# Substitutions in an antibody Fv against a Xanthomonadaceae DNA-binding protein

The target was a DNA-binding protein from Xanthomonadaceae: MQQPAPGLDLNRKVRAAFIAQGTTLKGWCRDNDIRFSNARECLIGSRNGPKSQALRARIIKASGMRAAA

The starting Fv, with heavy (HC) and light (LC) chains each numbered sequentially, was: VH: QVQLVQSGAEVKKPGSSVKVSCKASGGTSSIYIISWVRQAPGQGLEWMGWITLYNGKTNYAQKFQGRVIITADESSNTAYMELNSLKSEDTAVYYCAKNSLYSYSGGEFDPVFALDIWGQGTMVTVSS VL: DIVLTQTPLSLPVSLGDQASISCRSSQSDDYLEDDDNLHWYLQKPGQSPKLLIYKVSNRFSGVPDRFSGSGSGTDFTLKISRVEAEDLGVYFCSQPGGYLRTTFGAGTKLELK

Predicted starting complex, target first:
Amino acid sequence: MQQPAPGLDLNRKVRAAFIAQGTTLKGWCRDNDIRFSNARECLIGSRNGPKSQALRARIIKASGMRAAA
Amino acid sequence: QVQLVQSGAEVKKPGSSVKVSCKASGGTSSIYIISWVRQAPGQGLEWMGWITLYNGKTNYAQKFQGRVIITADESSNTAYMELNSLKSEDTAVYYCAKNSLYSYSGGEFDPVFALDIWGQGTMVTVSS
Amino acid sequence: DIVLTQTPLSLPVSLGDQASISCRSSQSDDYLEDDDNLHWYLQKPGQSPKLLIYKVSNRFSGVPDRFSGSGSGTDFTLKISRVEAEDLGVYFCSQPGGYLRTTFGAGTKLELK
Repeated sequence: MQQPAPGLDLNRKVRAAFIAQGTTLKGWCRDNDIRFSNARECLIGSRNGPKSQALRARIIKASGMRAAA
Repeated sequence: QVQLVQSGAEVKKPGSSVKVSCKASGGTSSIYIISWVRQAPGQGLEWMGWITLYNGKTNYAQKFQGRVIITADESSNTAYMELNSLKSEDTAVYYCAKNSLYSYSGGEFDPVFALDIWGQGTMVTVSS
Repeated sequence: DIVLTQTPLSLPVSLGDQASISCRSSQSDDYLEDDDNLHWYLQKPGQSPKLLIYKVSNRFSGVPDRFSGSGSGTDFTLKISRVEAEDLGVYFCSQPGGYLRTTFGAGTKLELK
């Protein structure tokens, strides 16, 4: 169960990955009835309980996040 | 490096359509989004829309919605912009450009959405 | 959509002058949350536009250090410390906005007096 560490780097990578799909994290949150602030907080790590960990994993998967070329 | 090469100049009648091609070469596996931007003679830049090569999603400027169709053929690394119902005010140079999705510096990604590589432009003249 | 207002629209200079170009956005770009995504392009006569500055203050590869960008929120500035002949042309500011629907300013023509 390897999960990327929360922080500013994770947040930036996830945001870049959504942009590659032609959307944004904020746009994806709107489409999925997720509060943008909750998504940001779980990616950065200011919220890190079990629900936040599950949301983080869901967001990372939806983003299709990839390493830089 | 990545290069974008566009099809040649076109002369069109009002009411007709034009389709401009934009072929990418030189590391095209890193190109995710292609934008189209036009510039009427002596005027500024006007964004028309983009296509993501990741999933084929498009986004069009409201002004061109219903008249512009942006497509891509991943097998040939070519994007296309088709503009229908041409009018004399559509006379312009049409550019394709690659959107940069991020910059990488000091081990960190920094999300960006800028037009870092541009094609040479295609002049389309619509004679009334 | 975002409206970008550039001033001045024409900037006559002598070589060696400092030049300053303003770009004002109709709304703050908080869609990418962390930073303003305001970019500057230079279009030299007869050429395609080229990326000059990205995200307010970052010089693109190969851009001389006499170019600098600054600003935040809705007010942004591009400065050229000492204008050279190769700097002449039209400067455009641009933002992608929250729906990635890019907007350009009207342009500022940097030209000799």

Every structure and effect reported here was computed rather than measured.

(1) The first mutant combined HC I33→W + HC W50→T + LC D34→T. The original isoleucine lay against target I19, the tryptophan covered G22, and the aspartate grazed N11 and R15. Predicted engagement fell far below that of the reference, initially the starting Fv. No reliable pose emerged, perhaps because redistributing bulk spoiled the fit around target I19 and G22.

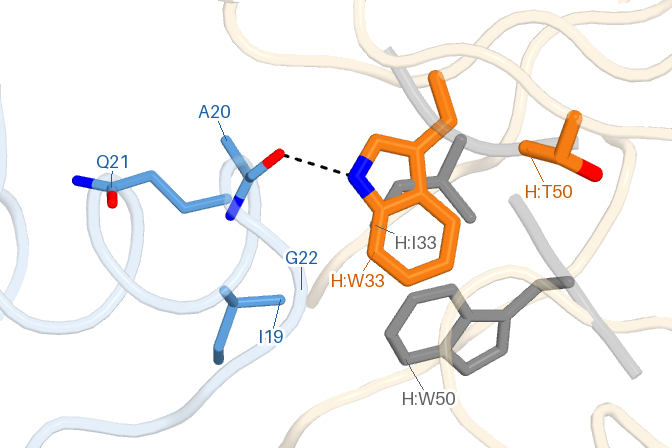
HC I33→W + HC W50→T near target I19 to G22, with old side chains gray, new ones orange and target residues blue. The close-ups each come from a single predicted structure, whose polar contacts are dashed; some don't hold up in repeat predictions, and the text doesn't count them.

(2) HC T52→H + LC L32→F + LC E33→T replaced residues that, respectively, hydrogen-bonded to the target's A20 backbone, bonded through the main chain to R15, and met F36 while pairing with R40. Carrying these substitutions, the Fv was predicted to bind more weakly than the reference. Its placement was uncertain, though losing the salt bridge may have contributed.

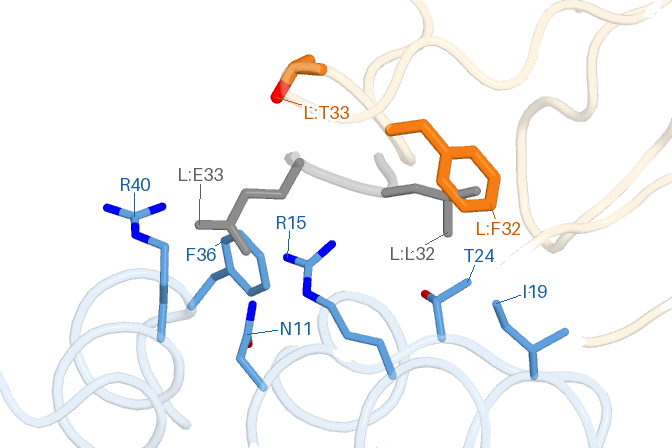
LC E33→T + LC L32→F overlaid on the reference pose, near target R15, I19, F36 and R40.

(3) LC Y99→E exchanged a CDR-L3 tyrosine that only brushed target R30. Predicted binding surpassed that of the reference, and this mutant took its place. The glutamate formed a salt bridge with R30, suggesting that a negative charge suited the arginine better than a loosely placed ring. LC L32 also gained contact with target I19, and LC E33 with target L25.

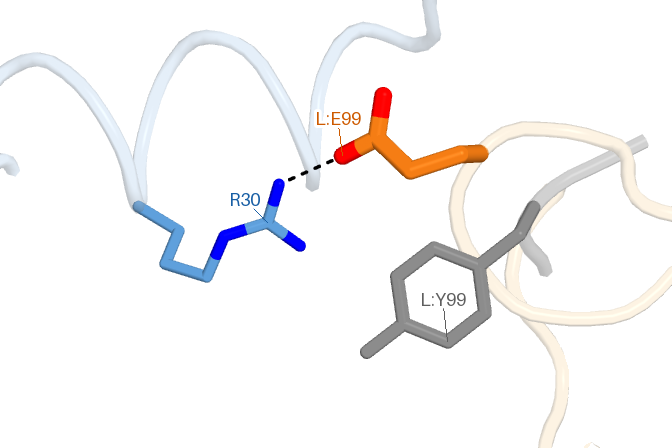
LC Y99→E beside target R30.

(4) HC Y54→F + HC L101→D + LC L100→I altered residues resting, in turn, on target Q21, on I19 and A20, and on I19 and the G22–T24 loop. Here, predicted binding became much worse, with no dependable pose. Placing a carboxylate against nonpolar I19 and A20 was a plausible cause, since burying a charge strips it of water.

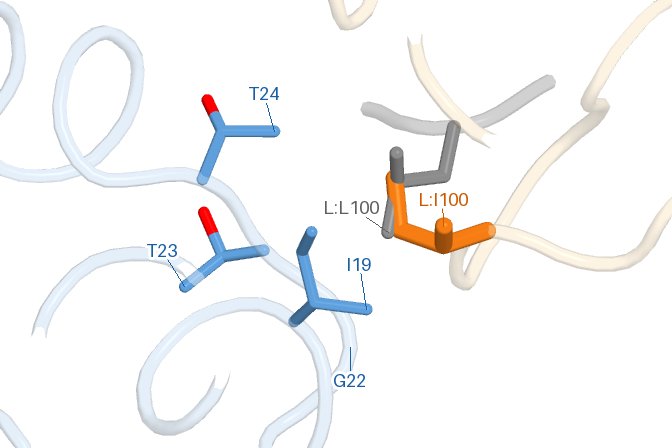
LC L100→I with target I19, G22, T23 and T24.

(5) In HC T52→I + HC F109→I + LC L100→D, the threonine had bonded to the target's A20 backbone, the phenylalanine had lain along R12 and K13, and the leucine had covered I19 and G22–T24. Computed engagement was sharply reduced relative to the reference. The Fv could not be placed reliably; a charge in place of a packed leucine was again a suspect.

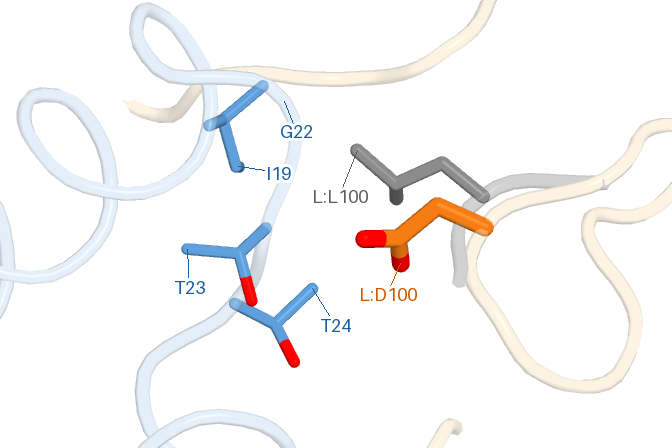
LC L100→D overlaid on the reference pose, near target I19 and G22–T24.

(6) HC W50→H + HC F109→Q + HC P111→Q changed the rings touching target G22, R12 and K13, and R12 and R15, respectively. With these substitutions, the modelled interaction was far weaker than that of the reference. No clear pose remained, possibly because the more polar replacements offered less surface for close packing.

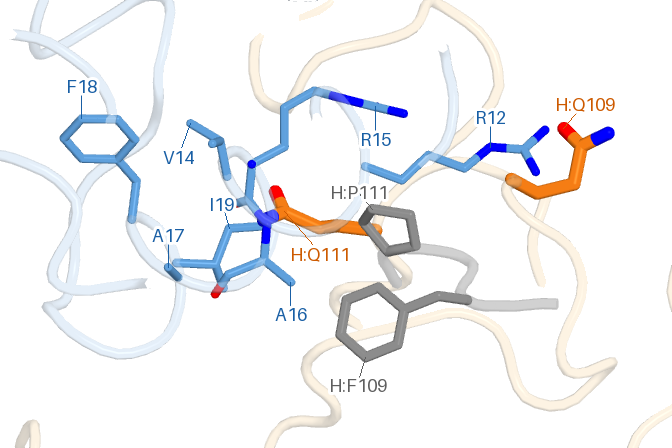
HC P111→Q + HC F109→Q overlaid on the reference pose, near target R12, R15 and A16.

(7) HC T52→V + HC F109→L + LC L32→F replaced the threonine bonded to target A20, the phenylalanine on R12 and K13, and the leucine meeting R15 and I19. Predicted binding exceeded that of the reference, and all three were carried forward. HC V52 lay against target Q21, HC L109 against K13, and LC F32 against I19 and T24, while the LC Y31 backbone gained a hydrogen bond to K26. Better packing may have outweighed the lost hydrogen bonds. The result also hinted that LC L32→F had not been the problem in mutant 2.

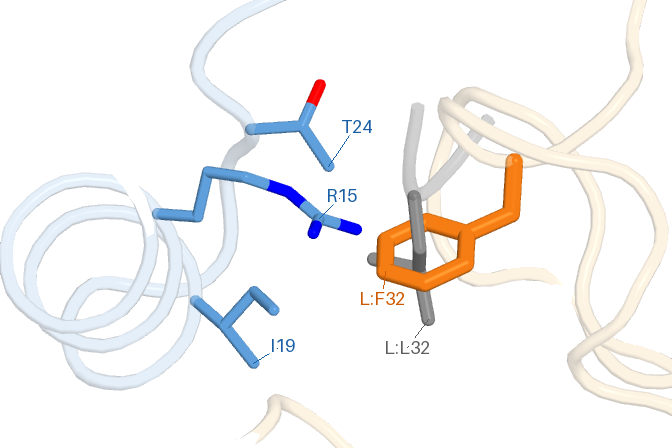
LC L32→F with target R15, I19 and T24.

(8) HC Y102→R + HC F113→I + LC D34→N changed two aromatics, on target A16 and I19, and an aspartate paired with R15. For this combination, predicted binding worsened greatly. The pose shifted, and of the three new residues only HC I113 kept steady contact, with I19. Losing the salt bridge while adding positive charge near a basic helix probably contributed.

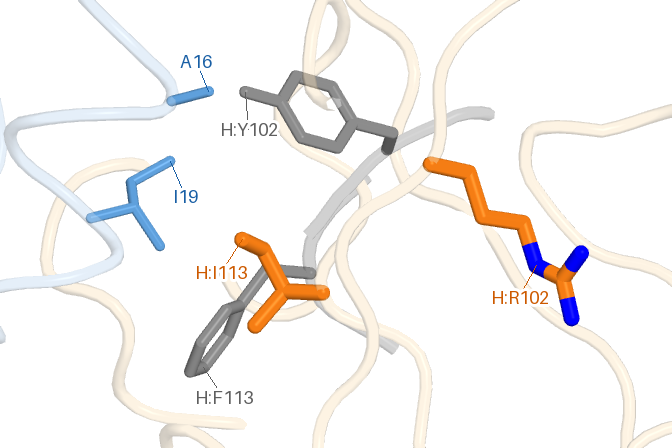
HC F113→I + HC Y102→R with target A16 and I19.

(9) HC I33→V shortened a side chain that scarcely reached target I19. Predicted engagement dropped far below that of the reference. The valine made no steady contact, and HC Y32 and HC Y102 lost their hold on target A20 and A16. The isoleucine's own slight contact could not explain so large an effect; it may have supported its neighbours.

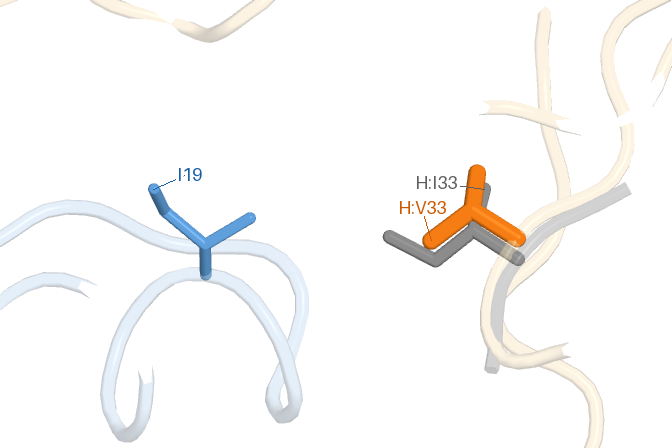
HC I33→V beside target I19.

(10) HC K57→Q + LC Y31→E + LC L100→H altered hydrogen-bond partners of target G22 and K26, along with the leucine on I19 and G22–T24. Bearing these substitutions, the Fv was expected to bind far more weakly than the reference. Without a trustworthy pose, the cause remained unresolved.

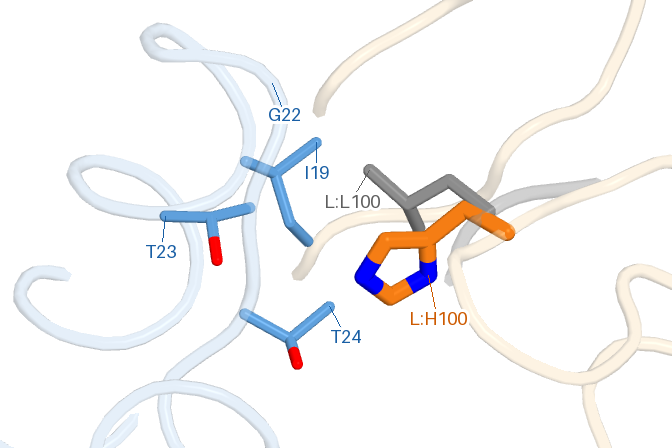
LC L100→H overlaid on the reference pose, near target I19 and G22–T24.

(11) HC L101→M + LC Y31→W + LC L100→K replaced the leucine on target A16, I19 and A20, the tyrosine bonded to K26, and the leucine on I19 and G22–T24. Predicted binding trailed the reference by a wide margin, and no convincing pose was found. Four replacements of LC L100 had now accompanied large losses, suggesting a need for leucine's shape, although none was tested alone.

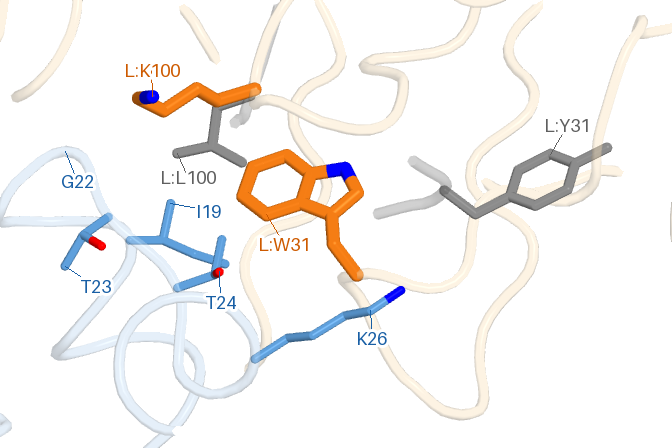
LC L100→K + LC Y31→W overlaid on the reference pose, near target I19, G22–T24 and K26.

(12) In HC L101→N + HC E108→K + LC G98→P, the leucine had covered target A16, I19 and A20, the glutamate had paired with R12, and the glycine had skimmed T24. In this case predicted binding improved, and the mutant became the reference. HC N101 hydrogen-bonded to the target's A16 backbone while still touching I19 and A20, and HC L109 gained contact with R12. LC P98 made no steady contact, and HC K108 put a like charge near R12. The new contacts, or a loop stiffened by proline, may have offset that repulsion.

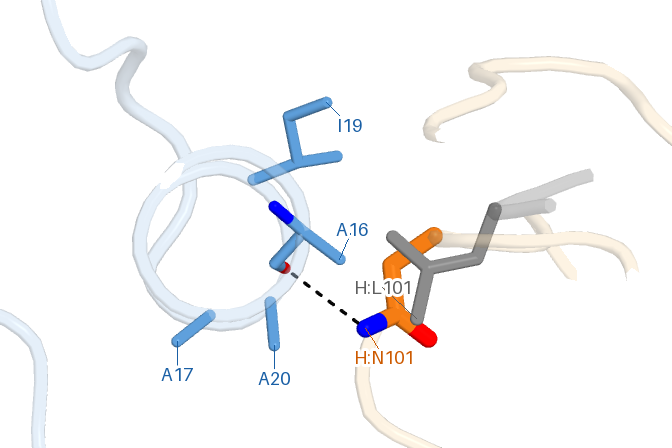
HC L101→N with target A16, A17, I19 and A20.

(13) HC N101→D + HC P111→I + LC D30→K changed the asparagine bonded to target A16, the proline on R12 and R15, and an aspartate paired with K26. Computed engagement was greatly reduced relative to the reference. HC D101 only grazed the helix, HC I111 met R15 and A16, and LC K30 lost the salt bridge. The inability of a carboxylate to donate a hydrogen bond, together with the charge reversal near K26, offered a likely explanation.

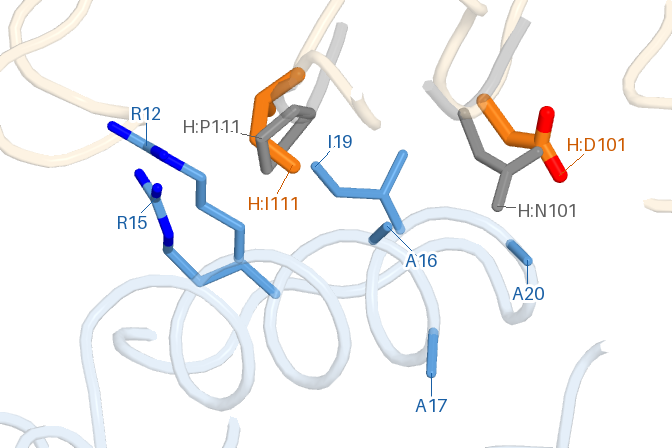
HC P111→I + HC N101→D with target R12, R15, A16, I19 and A20.

(14) LC D35→E lengthened a residue with no steady target contact. Carrying it, the Fv roughly matched the reference in predicted binding, and the substitution was not kept. The glutamate found no partner either, which probably explained the similarity, although LC E33 stopped packing against target R40.

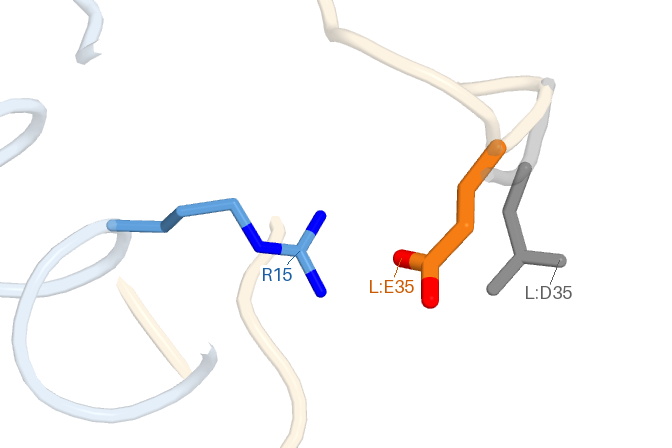
LC D35→E with target R15.

(15) HC W50→I + HC N101→K + HC L109→I replaced the residues on target G22, on A16, I19 and A20, and on R12 and K13. Predicted binding lagged far behind that of the reference. HC I50 and HC K101 made no lasting contact, HC I109 retained only K13, and HC K57 lost its hydrogen bond to G22. Isoleucine may have been too small to cover the glycine, and lysine too long for the helix face.

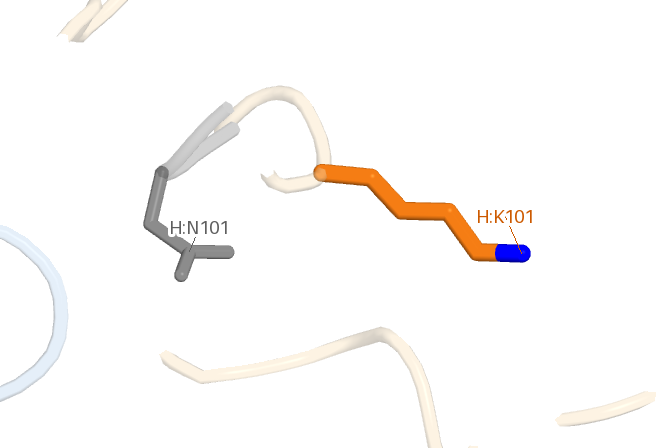
HC N101→K, with the reference laid onto the mutant's pose and no target residue near enough to draw.

(16) HC I31→N + HC N101→L + LC P98→D changed two residues without steady contacts and the asparagine bonded to target A16. Predicted binding stayed about where it was, and the reference was retained. HC L101 touched only A20, while LC D98 formed a salt bridge with target R30 and HC N55 bonded to the Q21 backbone. Gains and losses appeared to cancel.

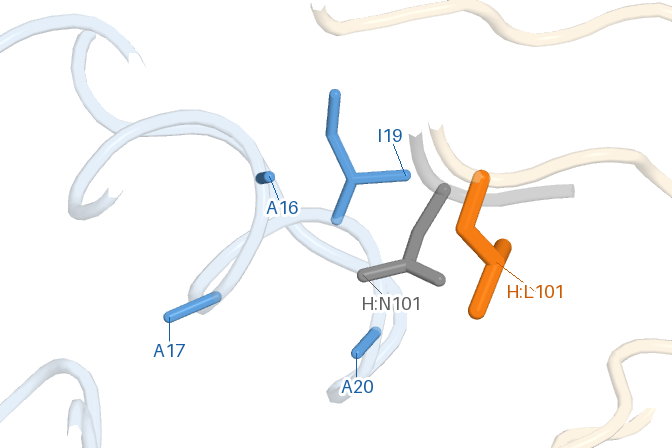
HC N101→L with target A16, A17, I19 and A20.

(17) HC Y102→F + HC V112→I + LC Y31→F altered two residues in glancing contact with target A16 and I19, and one resting on T24. Predicted engagement was comparable to that of the reference, which remained unchanged. Both glancing contacts persisted, and LC F31 just reached target K26. These peripheral sites seemed to tolerate conservative substitutions.

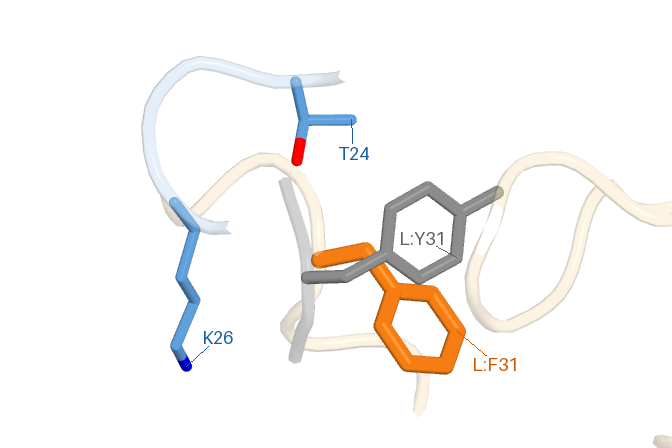
LC Y31→F with target T24 and K26.

The best design was mutant 12, predicted to bind far better than the starting Fv, with moderate confidence in its interface. It carried HC T52→V + HC L101→N + HC E108→K + HC F109→L + LC L32→F + LC G98→P + LC Y99→E: VH: QVQLVQSGAEVKKPGSSVKVSCKASGGTSSIYIISWVRQAPGQGLEWMGWIVLYNGKTNYAQKFQGRVIITADESSNTAYMELNSLKSEDTAVYYCAKNSNYSYSGGKLDPVFALDIWGQGTMVTVSS VL: DIVLTQTPLSLPVSLGDQASISCRSSQSDDYFEDDDNLHWYLQKPGQSPKLLIYKVSNRFSGVPDRFSGSGSGTDFTLKISRVEAEDLGVYFCSQPGPELRTTFGAGTKLELK

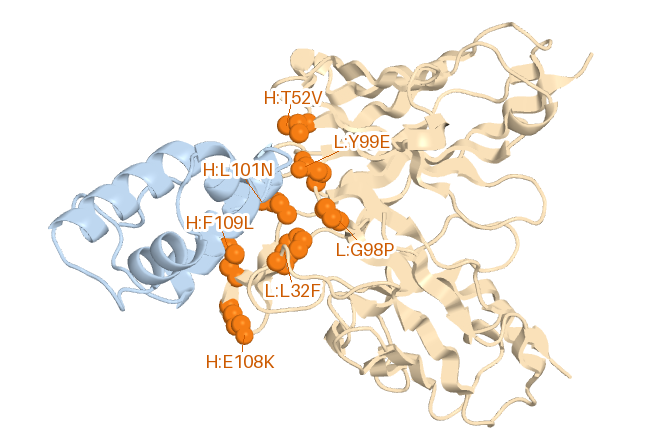
The whole complex, with the target pale blue, the Fv pale orange and side chains differing from the start as orange spheres.

The predictions favored a close, uncharged fit around target A16, I19, A20 and the G22–T24 loop. This came from aromatics at HC W50, HC F113 and LC F32, aliphatic side chains at HC I33, HC V52 and LC L100, and asparagine or leucine at HC 101. HC K57 bonded to the loop's backbone, while nonpolar HC L109 and HC P111 lay along target R12, K13 and R15. Around this core, the predictions favored acids facing the target's basic residues: LC D30 at K26, LC E33 and LC D34 at R15, and LC E99 at R30.

They disfavored shortening HC I33, shrinking HC W50, replacing LC L100 or HC P111, placing a charge at HC 101, and removing those LC acids. Only the gain from LC Y99→E and the loss from HC I33→V were isolated; the other preferences were inferred from contacts and combined substitutions.